Researcher: The target is a GIY-YIG nuclease family protein from a Candidatus Saccharibacteria bacterium. The site combines a helical stretch near its C-terminus with a loop near its N-terminus.

Target sequence: MALSTKTNLGNHQFTGPHRDASSLPALSGVYIITRLVNNQHEIIDVGESSNIAQRIPSHDRMNQWERVANDGFHVWTLLANATQRMLIEQAHRLAYNPVCGER

Starting nanobody: QVQLQESGGGLVQAGGSLRLSCVASGRSISGHLMVWFRQAPGKERKFVAAILGGRSRSAESVKGRFTISRDNAKNTVHLQMNSLKPEDTAVYYCHSYDIMTDIDYWGKGTQVTVSS

Modeller: All structures and binding effects here are computed, with no experimental test. Numbering is sequential along each chain, without an antibody scheme. Replaced residues are the binder's, and the residues they touch are the target's. Each trial modifies the template, meaning the best design so far.

Researcher: The first trial is L33S+L52Y+I99A. L33 in CDR1 rests on target L87 and A91, L52 in CDR2 on A91, L94 and A95, and I99 in CDR3 on L9 and A91. Is it an upgrade?

Modeller: No, it's a large predicted downgrade, with no reliable pose. Shrinking two hydrophobic side chains while enlarging a third may spoil the fit around target A91.

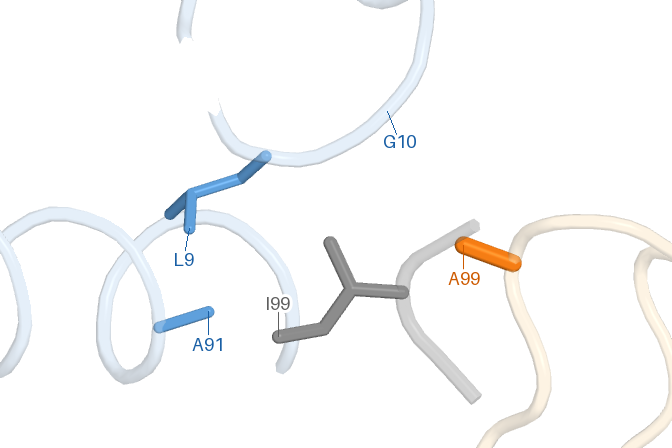
I99A overlaid on the template's pose near L9, G10 and A91, with the old side chain gray, the new one orange and target residues blue. Here and below, any dashes link polar atoms that lie close in one sampled model; the text counts only contacts that most of the models share.

Researcher: In CDR3, D102 hydrogen-bonds to target H12, and D104 grazes L87. Does D102V+D104N outperform the template?

Modeller: No, they are predicted to perform alike. Valine loses the hydrogen bond, and both new residues make only faint contact. Binder Y97 gains packing on target H12, and binder M100 a backbone bond to N11, perhaps compensating.

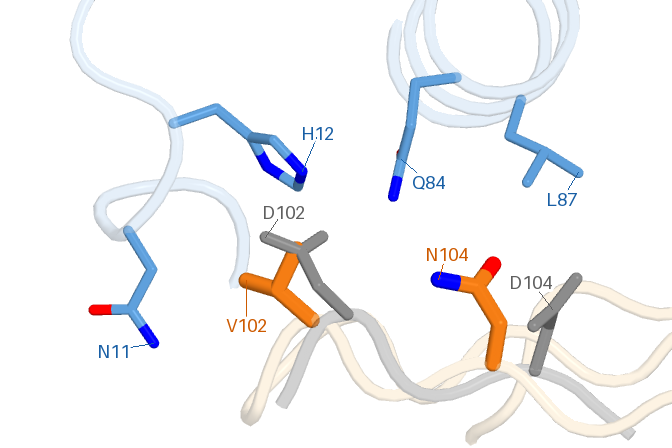
D102V+D104N near target N11, H12, Q84 and L87.

Researcher: Next is R55P+H95F+D104L. R55 in CDR2 bonds to the backbone of target L94 and A95, while CDR3's H95 and, faintly, D104 meet L87. Is this bad news for binding?

Modeller: Yes, very bad news in the prediction, which finds no dependable pose. Proline cannot supply arginine's hydrogen bonds, though the other replacements may contribute.

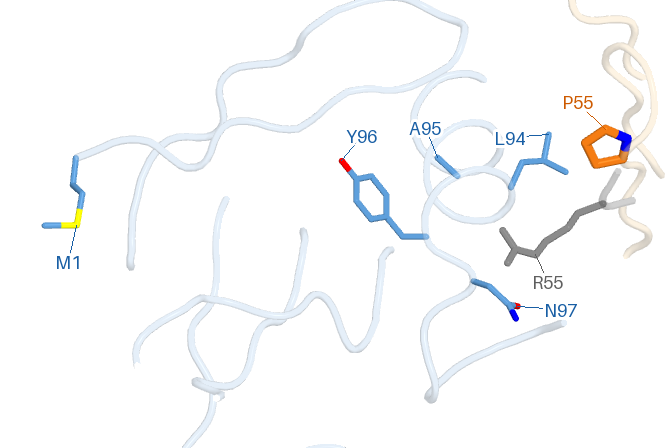
R55P near target L94, A95 and N97.

Researcher: L52 covers target A91, L94 and A95, and S56 in CDR2 brushes L94. What does L52I+S56T do to affinity?

Modeller: It sharply lowers predicted affinity, leaving the pose uncertain. Both residues now branch beside the backbone, which might strain the loop, but no contacts establish that.

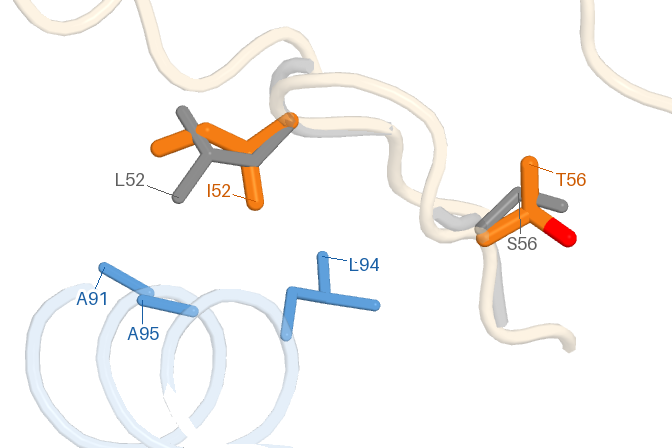
L52I+S56T overlaid on the template's pose near target A91, L94 and A95.

Researcher: In CDR3, Y97 lies against target L87, and I99 against L9 and A91. Is Y97G+I99M an upgrade?

Modeller: No, it's a predicted downgrade. Methionine keeps isoleucine's partners, but glycine makes no lasting contact, and binder L33, L52 and D102 each lose one. Removing the ring probably loosens the interface, despite a new bond from binder D104 to target Q84.

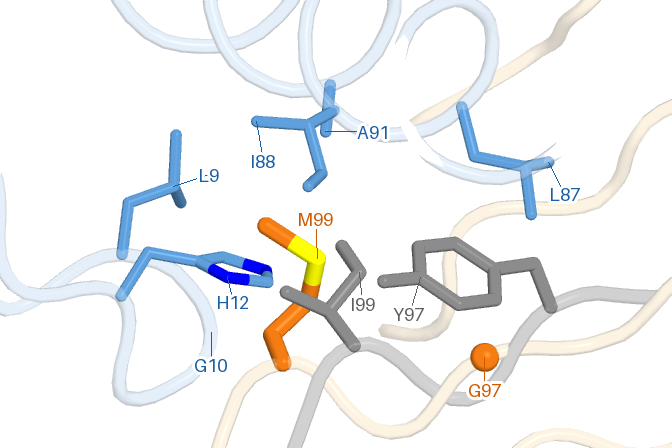
Y97G+I99M near target L9, L87, I88 and A91.

Researcher: Now L33T+V35I+R55K. L33 meets target L87 and A91, V35 in CDR1 skims L87, and R55 bonds to the backbone of L94 and A95. Does it outperform the template?

Modeller: No, it's predicted to underperform badly, without a convincing pose. Lysine keeps the charge but may miss arginine's paired bonds, and threonine offers less hydrophobic surface.

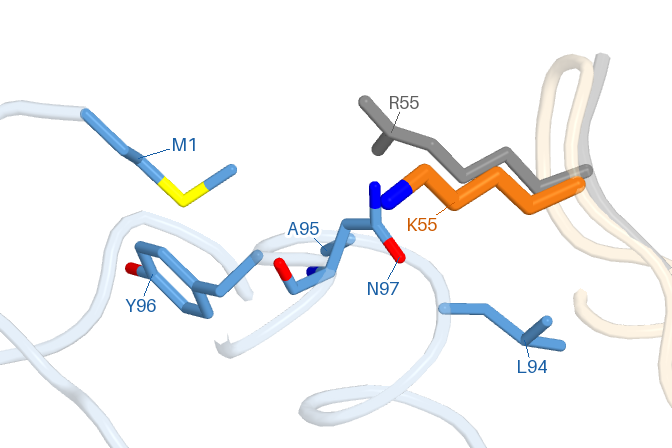
R55K overlaid on the template's pose near target L94, A95 and N97.

Researcher: L52 rests on target A91, L94 and A95, while S56 and D104 just reach L94 and L87 respectively. Is L52G+S56A+D104Y bad news?

Modeller: No, neither good nor bad in the prediction. Glycine gives up most of leucine's contact, but tyrosine lies across target T83, Q84 and L87, and binder R45 bonds to T83. These gains may offset the loss, so L52 seems dispensable in this setting.

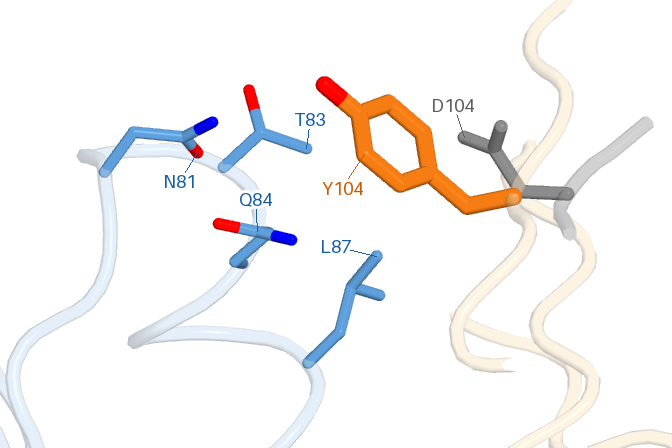
D104Y near target T83, Q84 and L87.

Researcher: Y97 contacts target L87, and I99 contacts L9 and A91. What does Y97F+I99V do to affinity?

Modeller: It raises predicted affinity, and this becomes the template. Phenylalanine reaches target I88 as well as L87, while valine touches its neighbours lightly. Binder D102 gains packing on H12 and a backbone bond to Q84. Dropping the hydroxyl and trimming the isoleucine may seat CDR3 better on this nonpolar patch.

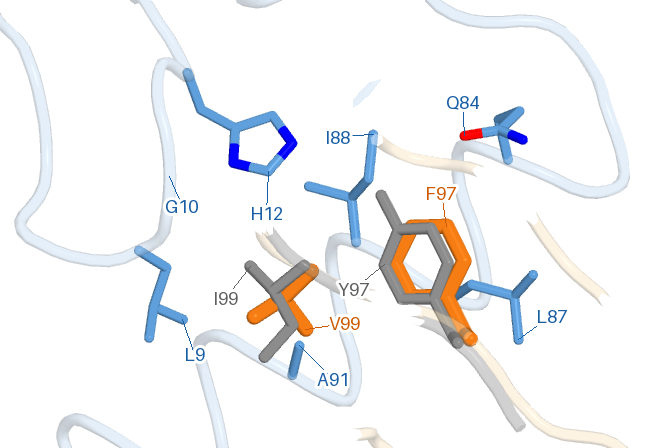
Y97F+I99V near target L9, L87, I88 and A91.

Researcher: L33 now meets target L87, Q90 and A91, M100 in CDR3 meets G10, and D102 bonds to H12 and Q84. Is L33M+M100E+D102Y an upgrade?

Modeller: Yes, it's a predicted upgrade and the new template. Methionine extends to target L94, and glutamate touches N8. Tyrosine packs against L9, G10, Q13, L78 and I88, bonds to L9's backbone, and keeps the backbone bond to Q84. Bridging the target's loop and helix plausibly helps, though the three replacements share the credit.

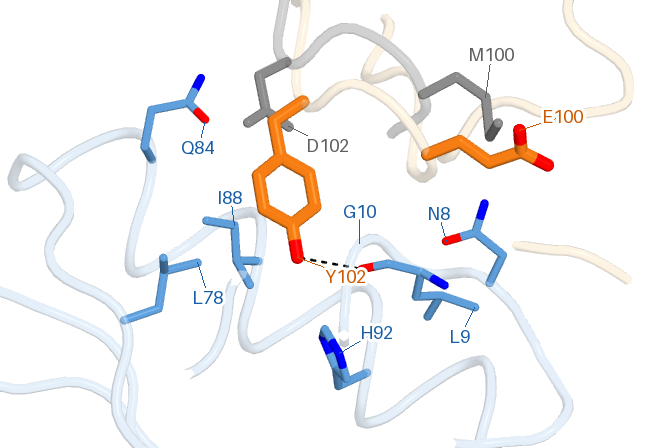
D102Y+M100E near target N8, L9, L78, Q84 and I88.

Researcher: M33 spans target L87, Q90, A91 and L94, F97 covers L87, I88 and A91, and V99 meets L9. Does M33L+F97L+V99P outperform the template?

Modeller: No, it's predicted to underperform severely, with no trustworthy pose. Leucine at 33 served in earlier templates, so I suspect the lost ring or proline's constraint on CDR3.

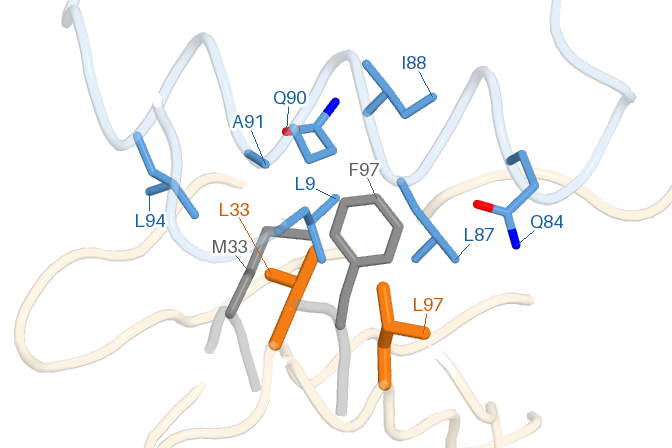
M33L+F97L near target L87, I88, A91 and L94.

Researcher: I51 in CDR2 grazes target L94, and V99 rests on L9. Is I51L+V99S bad news?

Modeller: Yes, very bad news for predicted binding. Serine bonds to the backbone of target N8 and still touches L9, but binder F97 leaves I88, L52 leaves A91, and Y102 loses its bond to L9. The new polar contact may come with poorer seating on the helix.

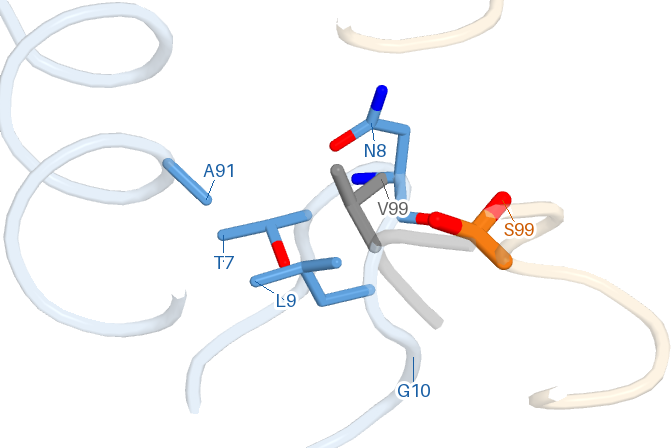
V99S near target N8, L9 and A91.

Researcher: Next is M33S+A50V+Y102N. M33 lies along the target helix, A50 in CDR2 skims L94, and Y102 bridges L9, L78 and I88. What happens to affinity?

Modeller: Predicted affinity drops steeply, and no clear pose emerges. Two large side chains become small and polar, probably leaving hydrophobic surface uncovered.

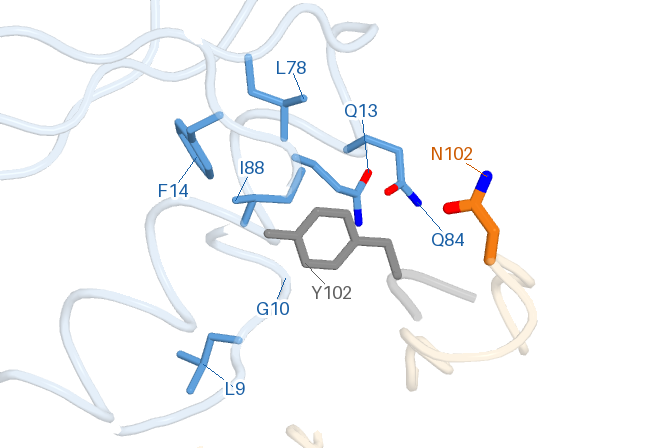
Y102N overlaid on the template's pose near target L9, L78 and I88.

Researcher: S58 in CDR2 has no stable contact, H95 rests on target L87, and D104 brushes Q84 and L87. Is S58Y+H95L+D104E an upgrade?

Modeller: Yes, a predicted upgrade, which becomes the template. Leucine keeps the contact with target L87, while glutamate bonds to Q84 and packs against L87. Leucine's nonpolar surface and glutamate's longer reach may both help. Binder Y58 makes no lasting contact, so its role is unexplained.

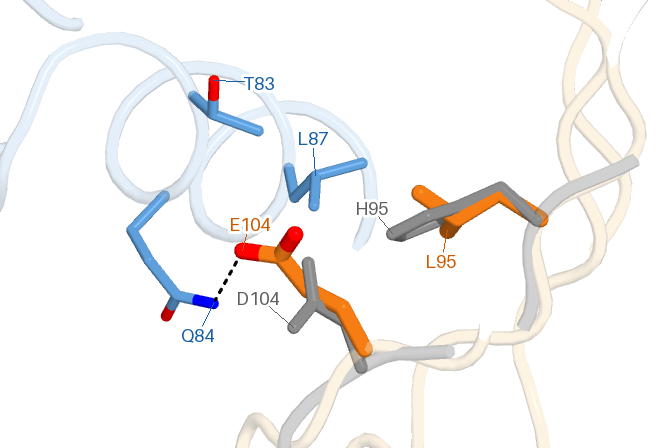
D104E+H95L near target T83, Q84 and L87.

Researcher: R55 bonds to the backbone of target L94 and A95, V99 meets L9, and Y102 now contacts L9, H12, L78 and I88. Does R55H+V99N+Y102T outperform the template?

Modeller: No, it's predicted to fall far short, with the pose unresolved. Histidine lacks arginine's reach, and the other two replacements likely weaken packing around target L9.

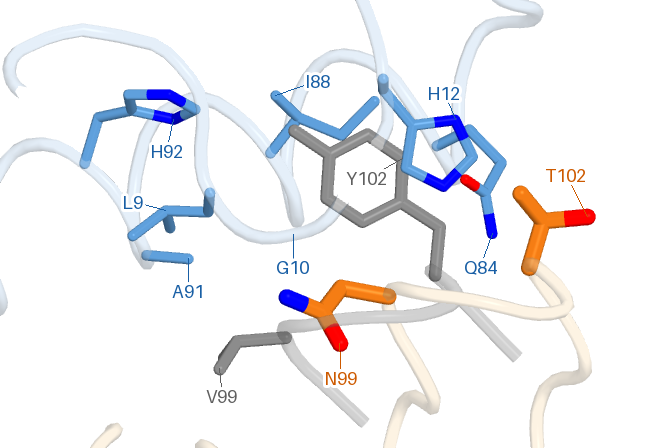
Y102T+V99N overlaid on the template's pose near target L9, H12 and I88.

Researcher: V35 grazes target L87, R57 in CDR2 bonds to Q90 and the backbone of target E102, and Y102 bridges loop and helix. Is V35F+R57K+Y102Q bad news?

Modeller: Yes, the prediction is much worse and gives no credible pose. Phenylalanine may crowd the interface, lysine may miss arginine's bonds, and glutamine lacks the ring.

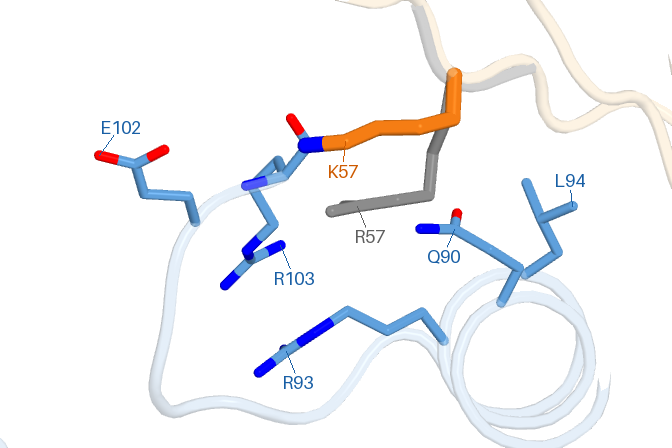
R57K overlaid on the template's pose near target Q90, R93 and E102.

Researcher: F97 covers target L87, I88 and A91, and Y102 reaches L9, H12, L78 and I88. What does F97L+Y102I do to affinity?

Modeller: It greatly lowers predicted affinity. Both new residues pack only against target L9, and binder E104 loses its packing on L87. Hydrophobicity alone seems insufficient, and the rings' size and shape probably matter.

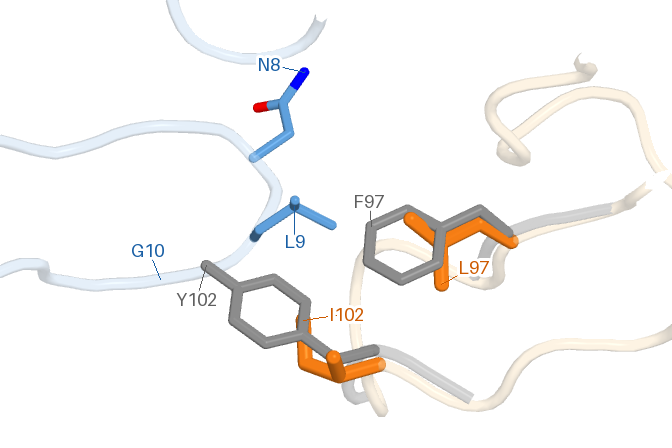
Y102I+F97L near target N8, L9 and G10, with the template overlaid on the new pose.

Researcher: R55 holds the backbone of target L94 and A95, binder L95 rests on L87, and Y102 spans L9, H12, L78 and I88. Is R55S+L95N+Y102N an upgrade?

Modeller: No, it's a major predicted downgrade. Serine merely brushes target L94, and binder N95 still meets L87. Binder N102 bonds to H12 and retains the backbone bond to Q84, which apparently cannot make up for the lost packing and arginine bonds.

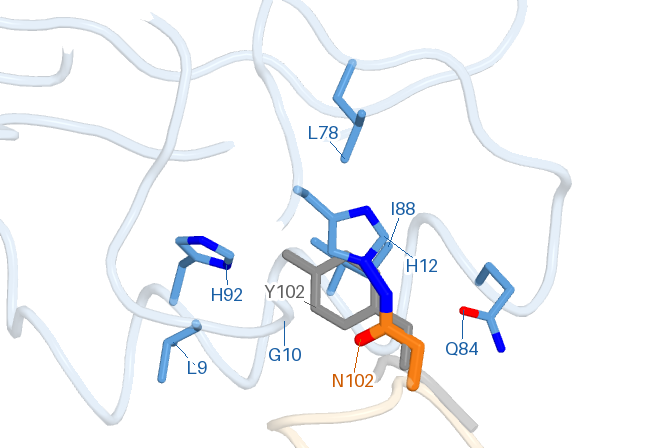
Y102N near target L9, H12, L78, Q84 and I88.

Researcher: R57 bonds to target Q90 and E102, Y102 packs between L9 and I88, and E104 bonds to Q84. Does R57S+Y102F+E104G outperform the template?

Modeller: No, it's predicted to underperform heavily, with no reliable pose. The ring survives, so the lost bonds at binder positions 57 and 104 are plausible causes, although tyrosine's hydroxyl may also count.

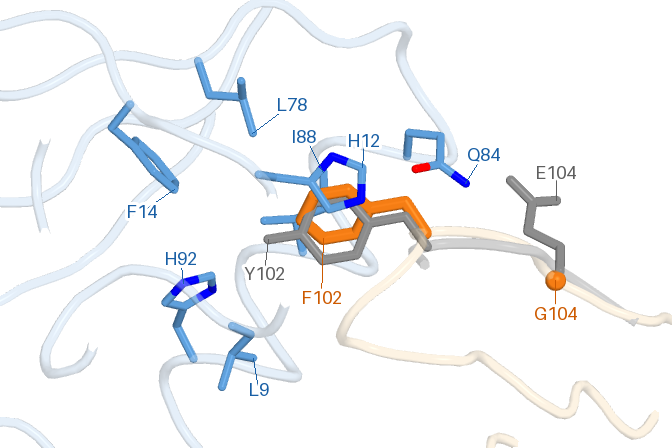
Y102F+E104G overlaid on the template's pose near target L9, L78, Q84 and I88.

Researcher: Which design is best overall?

Modeller: The one carrying L33M+S58Y+H95L+Y97F+I99V+M100E+D102Y+D104E. It is predicted to bind far better than the start, with a confidently modelled interface.

Final sequence: QVQLQESGGGLVQAGGSLRLSCVASGRSISGHMMVWFRQAPGKERKFVAAILGGRSRYAESVKGRFTISRDNAKNTVHLQMNSLKPEDTAVYYCLSFDVETYIEYWGKGTQVTVSS

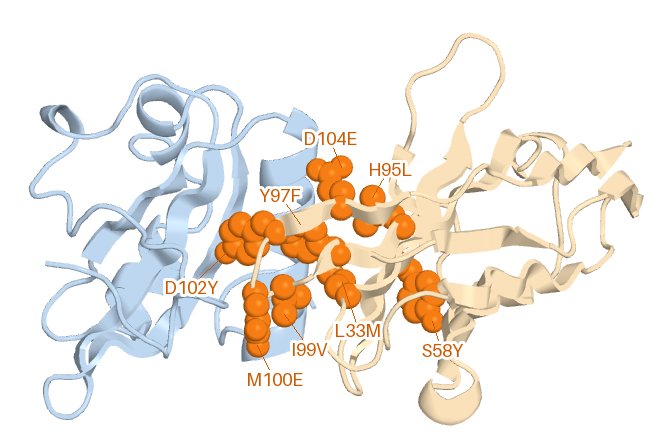
The final complex, with the target pale blue, the binder pale orange and side chains that differ from the start as orange spheres.

Researcher: What does this target want from a binder?

Modeller: The predictions favor hydrophobic cover along the target helix from M86 to A95, supplied by binder M33, L52, L95 and F97 with framework F37 and F47. They favor a compact valine at binder position 99 against target L9, and tyrosine at 102 bridging that loop to L78 and I88. Long polar side chains secure the edges: binder R55 bonds to the backbone of target L94 and A95, R57 to Q90 and target E102's backbone, and E104 to Q84.

They disfavor removing the rings at binder 97 and 102, putting small polar residues at 33 or 99, and replacing either arginine. Every trial combines replacements, so these preferences for individual positions remain inferences.